# Substitutions in a minibinder against a MogA/MoaB family protein

The target was a bacterial MogA/MoaB family molybdenum cofactor biosynthesis protein.

Target sequence: MNEPITFAIITCSDTRSMKEDTAGAALEQLIADNGWICLDHVVVRDERPLIGDAIVRACDELNADIVLTCGGSGLSLRDVTPDATQDVCDRNVPGIAEAMRAHSLAITPYAMLSRALCMQRGRHIVINLPGSEKAARENWDGVVAALPHAVKMMGGGGH

Starting binder: VDVDALAERLDMSEKFARFLRKNPEHAEPFVEFFEEFAAAGEDAGRQAEMLRRFLMEHPALQGQVTLSDLPRMRRADRRAQR

Co-folded model of the target and the binder:
Amino acid sequence: MNEPITFAIITCSDTRSMKEDTAGAALEQLIADNGWICLDHVVVRDERPLIGDAIVRACDELNADIVLTCGGSGLSLRDVTPDATQDVCDRNVPGIAEAMRAHSLAITPYAMLSRALCMQRGRHIVINLPGSEKAARENWDGVVAALPHAVKMMGGGGH
Amino acid sequence: VDVDALAERLDMSEKFARFLRKNPEHAEPFVEFFEEFAAAGEDAGRQAEMLRRFLMEHPALQGQVTLSDLPRMRRADRRAQR
């Protein structure tokens, strides 16, 4: 029997506190609903080095299988989460980002404006999600079914 | 375990306190875990591993407490002891 998948959540926001982070809270519940473990949930400011450091900590120190970021994936000059993700990750996983955008485009044309990425850092997957609760849930729905297989593939399973 | 007193002493999040009030059978396992956590070193990797194992053993607590909650509660606990 496989161990539960582990997650860390990093909300990237200049304005929201932990209490105001309804997207992160929703993701904690969605992780639990699947029988998975959320190891950590933090809020960091929209600063590229801080976001990168939080991703590195979640991967390298906490050993989370999957790191979810919330927020900072739009077009504002303060929206730097994808850039921070690229700074600290090794390999692009374009199919996951494409699936999230395709799912969201069925709901709104403004999904084309998302800069969200999915990348690998070693054996860890980092996925950028939007900062609103509604959008975070929708993007999660677009990719959740693939996550067990993705984690298994990183561990050398699934051939 | 007096869940209201525990929640106040540890400065629990409202979400977690509400969960324990509705499900008080989980309070004693959490207190036992928290005592071990508070006595352990502050290495974040070890702390994450302790939490992972606790949540594997107590699935009902998944989604109710994360690593960031624990150091805050430990600080609140230490303040209450002074």

All structures and binding outcomes described here were predicted by computation, and none was measured experimentally.

## Helix 4 and the adjoining loop

The first variant, A48T, replaced an alanine in binder helix 4 that rested against target Leu62. It underperformed the starting design in silico by a wide margin, and no reliable complex was obtained. Threonine's branched side chain may have fitted poorly here or strained the helix.

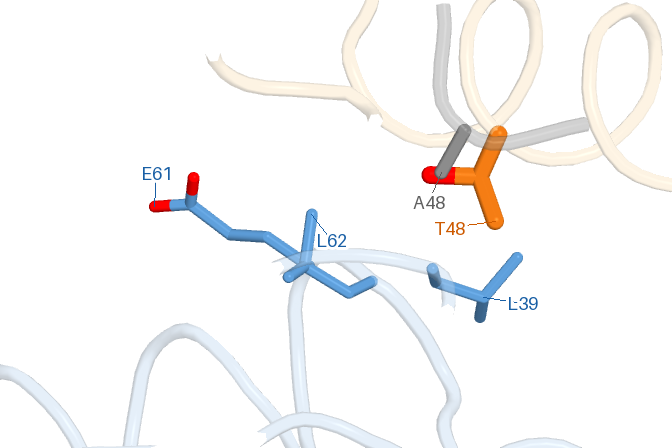
A48T beside target Leu39, Glu61 and Leu62, with the old side chain gray, the new one orange and target residues blue. These views use one predicted model apiece and draw its polar contacts as dashes; only those that persist from model to model count as bonds in the text.

In K15L+A48G+L55F+L67A, binder Lys15 had grazed target Glu28 and Gln29, while Ala48 and Leu55 had touched target Leu62 and Ile37, respectively. Binder Leu67 had lain against target Asp40 and Leu62, with a main-chain hydrogen bond to Leu39. The modelled interface deteriorated severely, leaving the binder's placement uncertain. Lost packing at positions 48 and 67 was one plausible cause.

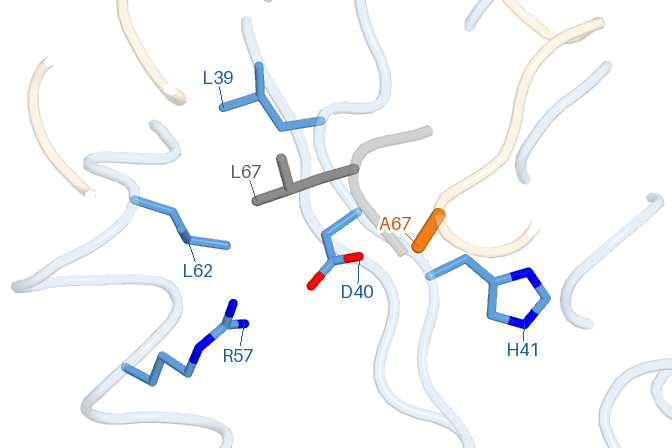
L67A overlaid on the parent's pose, near target Leu39, Asp40 and Leu62.

M56E put an acid in place of a methionine that touched target Pro4. Performance in silico was essentially unchanged, and the starting design remained the parent. Glutamate kept the contact, suggesting that it did not require methionine. Binder Arg52 lost its salt bridge to target Glu3 but gained contact with target Leu39.

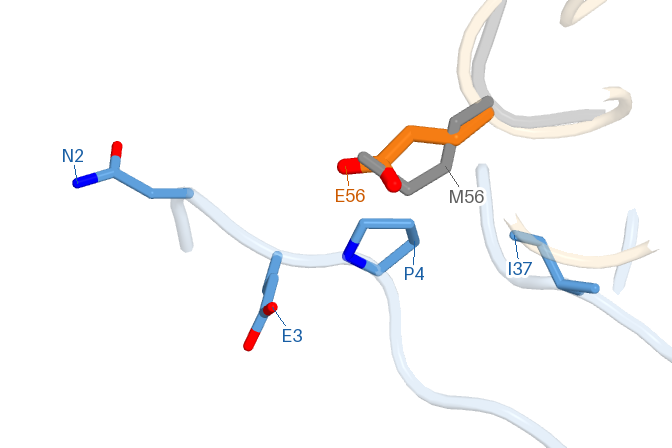
M56E beside target Glu3, Pro4 and Ile37.

K15R+Q62R+Q64P+Q81R altered binder Lys15, at the edge of target Glu28 and Gln29, and three loop glutamines, of which only Gln62 had a steady partner, target Ile37. The variant underperformed in silico. Arg15 nevertheless formed a salt bridge with target Glu28, and Arg62 touched target Pro4 and Ile37 and hydrogen-bonded to the target's Gly35 backbone. These contacts did not explain the loss, although proline may have constrained the loop unfavorably.

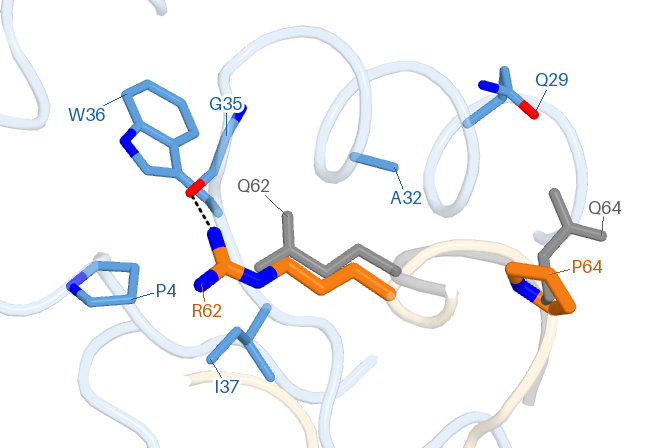
Q62R and Q64P with target Pro4, Gln29, Gly35 and Ile37.

A44E lengthened a helix 4 residue that only brushed target Arg57, Glu61 and Leu62. The modelled interface improved, and this variant became the parent. Glu44 formed a salt bridge with target Arg57 and lay against target Glu61. The gain probably came from pairing a positive charge that alanine could not engage.

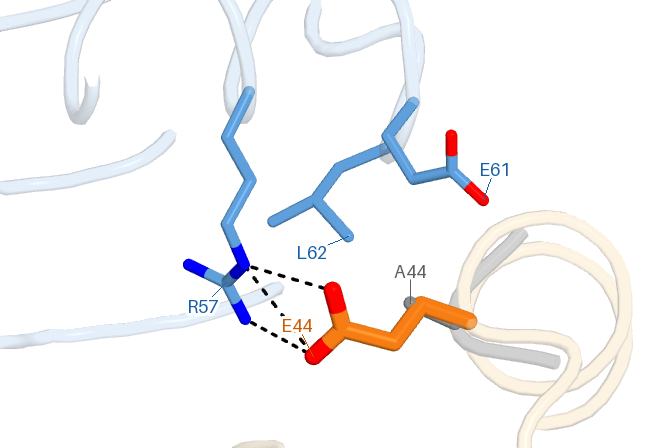
A44E beside target Arg57, Glu61 and Leu62.

## The target's Asp40 strand and its surroundings

E44Y+L55W+L67F+S68F placed aromatic rings at four contact positions. Binder Glu44 had paired with target Arg57, Leu55 had covered target Ile37, and Leu67 and Ser68 had hydrogen-bonded along target Leu39, Asp40 and His41. The variant greatly underperformed in silico and had no dependable docking arrangement. The rings probably crowded a closely fitted surface while removing useful polar groups.

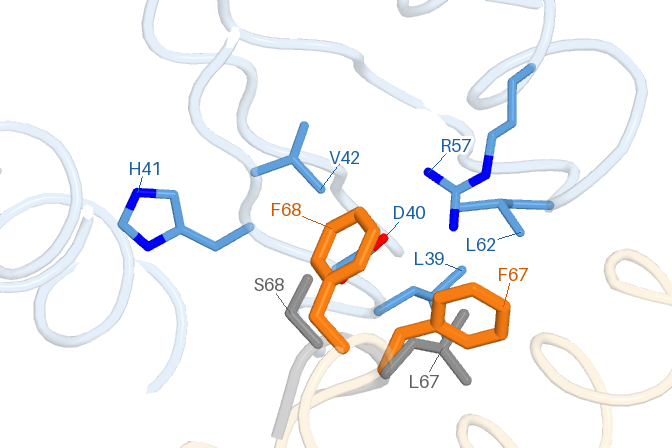
S68F and L67F overlaid on the parent's pose, near target Leu39, Asp40, His41 and Leu62.

L51A+R52Y+Q62M+L67I changed the binder side chains that met target Leu39, Glu3 and Thr6, Ile37, and Asp40 and Leu62, respectively. A large deterioration of the modelled interface followed, and the binder could not be placed with confidence. Reduced nonpolar packing at position 51 and removal of the Arg52 salt bridge may both have contributed.

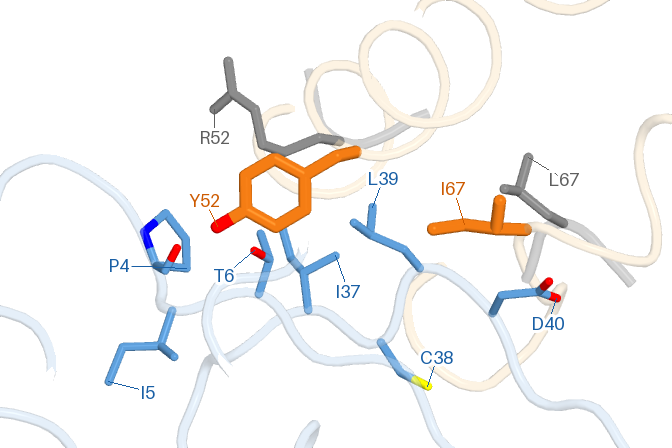
R52Y and L67I overlaid on the parent's pose, near target Thr6, Ile37, Leu39 and Asp40.

Of the binder residues replaced in K15R+A60G+Q62R+Q64K, only Gln62 had a steady contact in the parent, with target Ile37. This variant outperformed the parent in silico and was carried forward. Arg15 paired with target Glu28, while Arg62 kept the contact with target Ile37 and hydrogen-bonded to the target's Gly35 backbone. Lys64 grazed target Gln29, and Gly60 had no lasting contact. Arginine's reach and hydrogen-bond donors plausibly suited both sites. However, both arginines had also appeared in the unsuccessful variant containing Q64P+Q81R, so any benefit seemed to depend on the surrounding sequence.

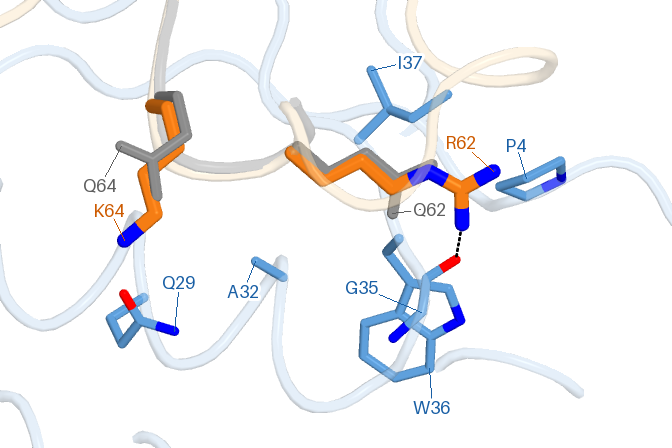
Q62R and Q64K with target Gln29, Gly35 and Ile37.

## The binder's tail and the rim at target Arg57

R78E reversed a charge near the binder's C terminus, at a residue with no persistent target contact. The modelled interface held level, and the parent was retained. Glutamate also found no partner, which probably explained the indifference.

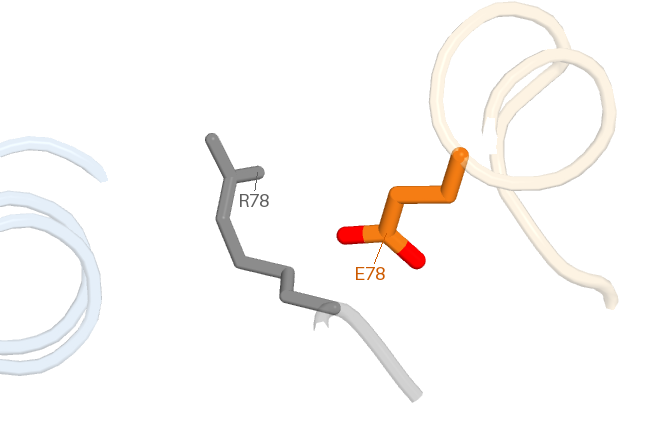
R78E with the parent overlaid on the new pose and no target residue near enough to draw.

E44D shortened the binder acid that paired with target Arg57 and sat near the like charge of target Glu61. The variant matched the parent in silico and was not adopted. Aspartate reproduced both interactions, suggesting that charge mattered more than length here.

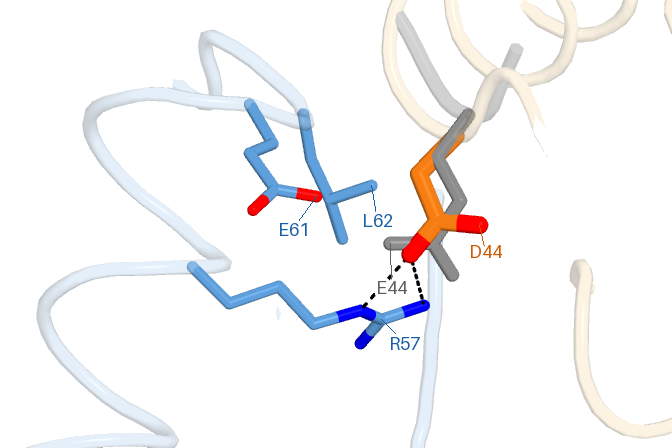
E44D beside target Arg57, Glu61 and Leu62.

E44H+L55H+L67M+R78Y replaced that same acid, the leucine on target Ile37, the leucine on target Asp40 and Leu62, and the unengaged binder Arg78. The modelled interface deteriorated. His44 touched target Glu61 but made no salt bridge, His55 and Met67 preserved their predecessors' contacts, and Tyr78 stayed free. The missing charge pair and a more polar neighbor for target Ile37 were likely liabilities.

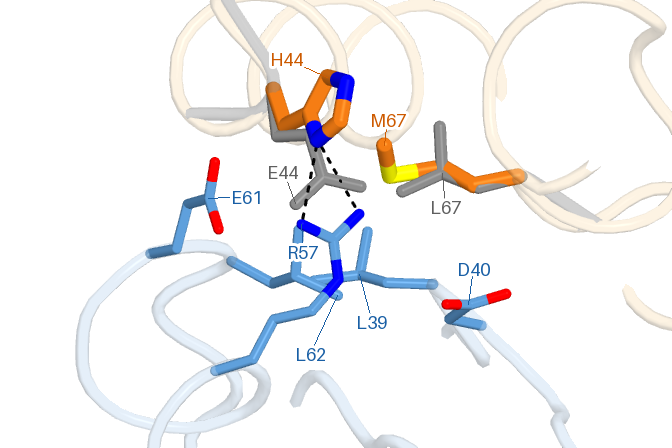
L67M and E44H with target Leu39, Asp40, Arg57, Glu61 and Leu62.

G45T added a side chain where a helix 4 glycine had only skimmed target Glu61. In silico it performed on a par with the parent, which was kept. Thr45 hydrogen-bonded to the backbone of target Glu61, binder Glu14 paired with target Lys19, and binder Glu44 added packing against target Arg57. The contacts did not reveal why these additions brought no benefit.

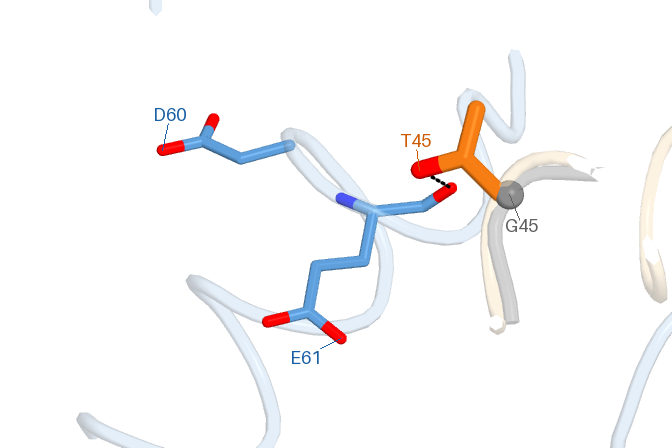
G45T beside target Asp60 and Glu61.

## The binder loop at Thr66

In E44D+T66L+R74H+R79W, binder Glu44 had paired with target Arg57, Thr66 had lain across target Cys38, Leu39 and Asp40, and neither arginine had a steady partner. The combination underperformed in silico. Asp44 kept the salt bridge, Leu66 touched target Glu28, Cys38, Asp40 and His41, Trp79 reached target Arg57, and His74 remained unengaged. Binder Ser68, however, lost a hydrogen bond to target Asp40. Since E44D alone had been neutral, the cost probably involved the other substitutions, perhaps the leucine in a largely polar patch.

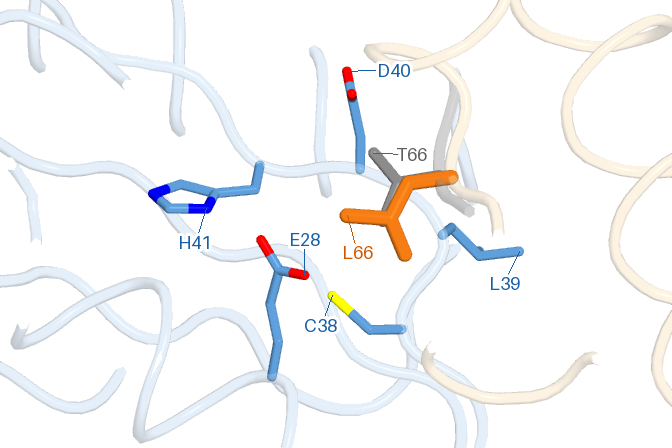
T66L beside target Glu28, Cys38, Asp40 and His41.

T66N exchanged the same threonine, on target Cys38, Leu39 and Asp40, for another small polar residue. The modelled interface neither improved nor deteriorated appreciably, and threonine stayed. Asn66 touched target Asp40 and hydrogen-bonded to target Glu28. Binder Asp69 also came close to that glutamate, and their repulsion may have offset the new bond.

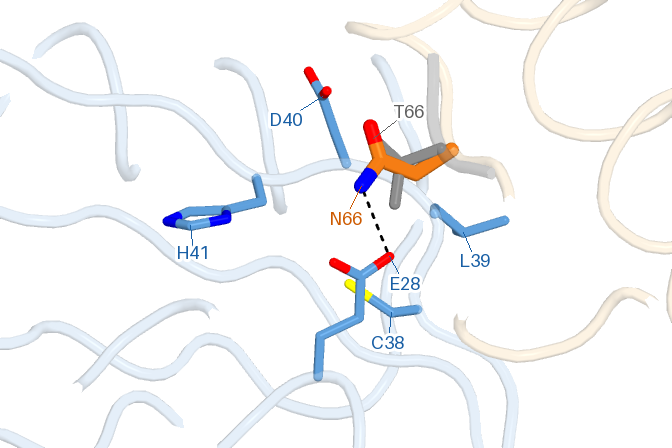
T66N beside target Glu28, Cys38, Leu39 and Asp40.

## The patch around target Ile37 and Leu39

E44K+A48S+R52E+L55I reversed the helix 4 charges that paired with target Arg57 and Glu3, and altered the residues on target Leu62 and Ile37. In silico, the variant underperformed the parent. Both salt bridges disappeared, leaving Lys44 grazing target Glu61 and Leu62, and Glu52 against target Thr6 and Ile37. Ile55 still touched target Ile37, but binder Arg62 lost its hydrogen bond to target Gly35. New bonds from binder Ser48 and Gly45 to the target backbone apparently could not compensate for the mismatched charges and other changes.

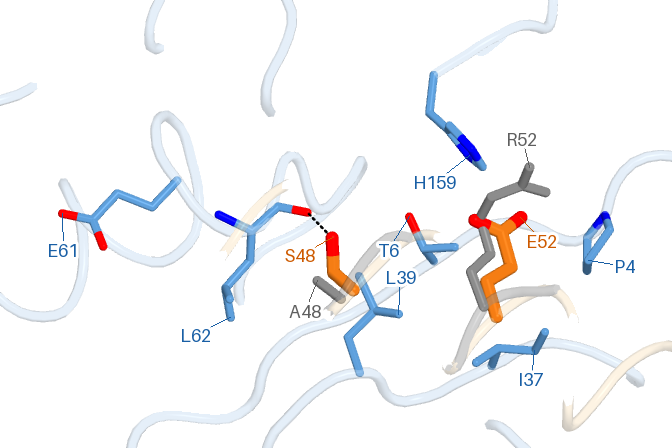
R52E and A48S with target Thr6, Ile37, Leu39 and Leu62.

L51M+R74Y+R78G+R79W replaced the leucine on target Leu39 and three tail arginines that lacked steady contacts. The result in silico was comparable to the parent, which again stayed. Met51 preserved the contact and the new tail residues found no partners, while binder Glu44 and Leu67 added packing on target Arg57 and Leu39, respectively. Methionine appeared to be an adequate nonpolar stand-in for leucine.

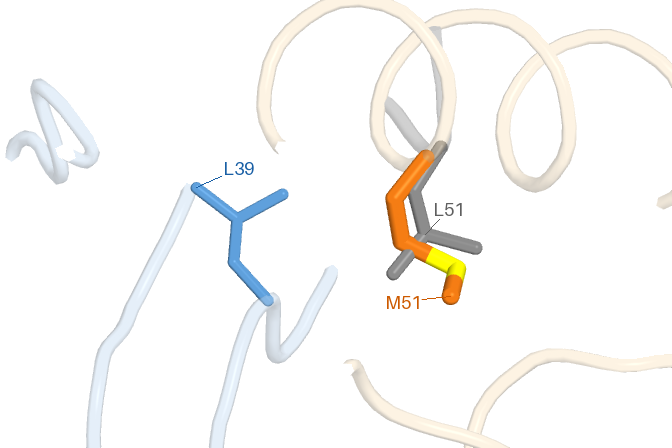
L51M beside target Leu39.

L55K+R62E+R79Q+R82A changed two free tail arginines along with binder Leu55 and Arg62, both of which lay on target Ile37. Arg62 had also bonded to the target's Gly35 backbone. The modelled interface deteriorated sharply, with no credible bound arrangement. Lysine probably placed a charge against a nonpolar surface, and glutamate could not replace arginine as a hydrogen-bond donor, although neither effect was isolated.

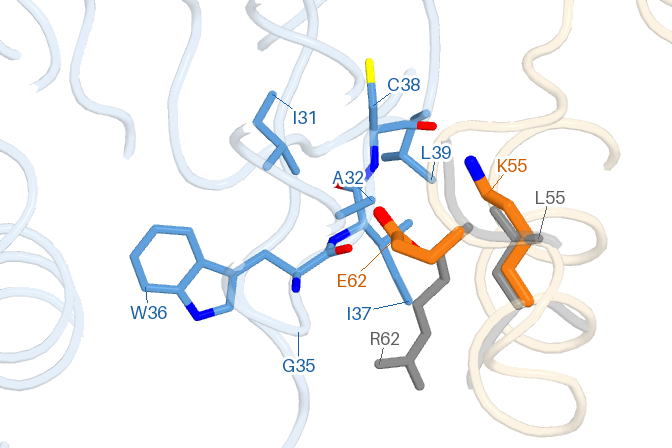
R62E and L55K overlaid on the parent's pose, near target Gly35, Ile37 and Leu39.

## The interface as a whole

The best design carried K15R+A44E+A60G+Q62R+Q64K and outperformed the starting binder in silico by a large margin, with a confidently predicted interface.

Final binder: VDVDALAERLDMSERFARFLRKNPEHAEPFVEFFEEFAAAGEDEGRQAEMLRRFLMEHPGLRGKVTLSDLPRMRRADRRAQR

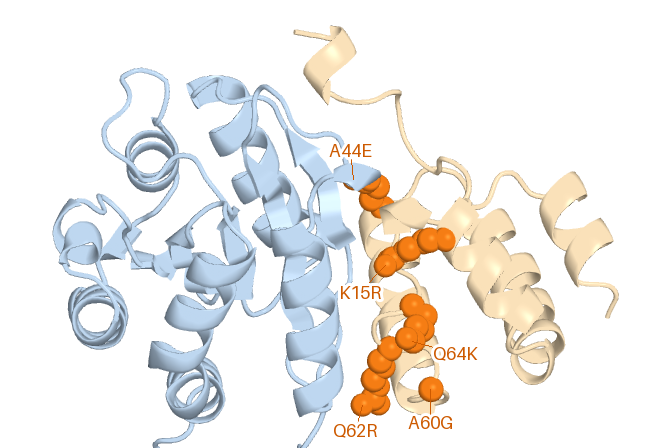
The final complex, with the target pale blue, the binder pale orange and side chains that differ from the start as orange spheres.

The predictions favored a nonpolar center, with binder Ala48, Leu51, Leu55 and Leu67 covering target Ile37, Leu39 and Leu62. Alanine was strongly preferred to threonine at position 48, whereas methionine was tolerated at 51. Alongside this patch, binder Leu67 and Ser68 hydrogen-bonded to target Leu39, Asp40 and His41, and a small polar residue suited position 66.

At the rim, the predictions favored complementary charge, most clearly glutamate or aspartate at binder position 44 facing target Arg57. Arginines at 15, 52 and 62 met target Glu28, Glu3 and the Gly35 backbone, respectively, though they were only ever changed alongside other residues. Combined substitutions argued against crowding the center with aromatic rings, trimming its leucines, putting charge at position 55 or reversing the rim charges. Binder positions 45, 56 and 78 tolerated the single substitutions tried, and an extra hydrogen bond did not by itself ensure better predicted binding.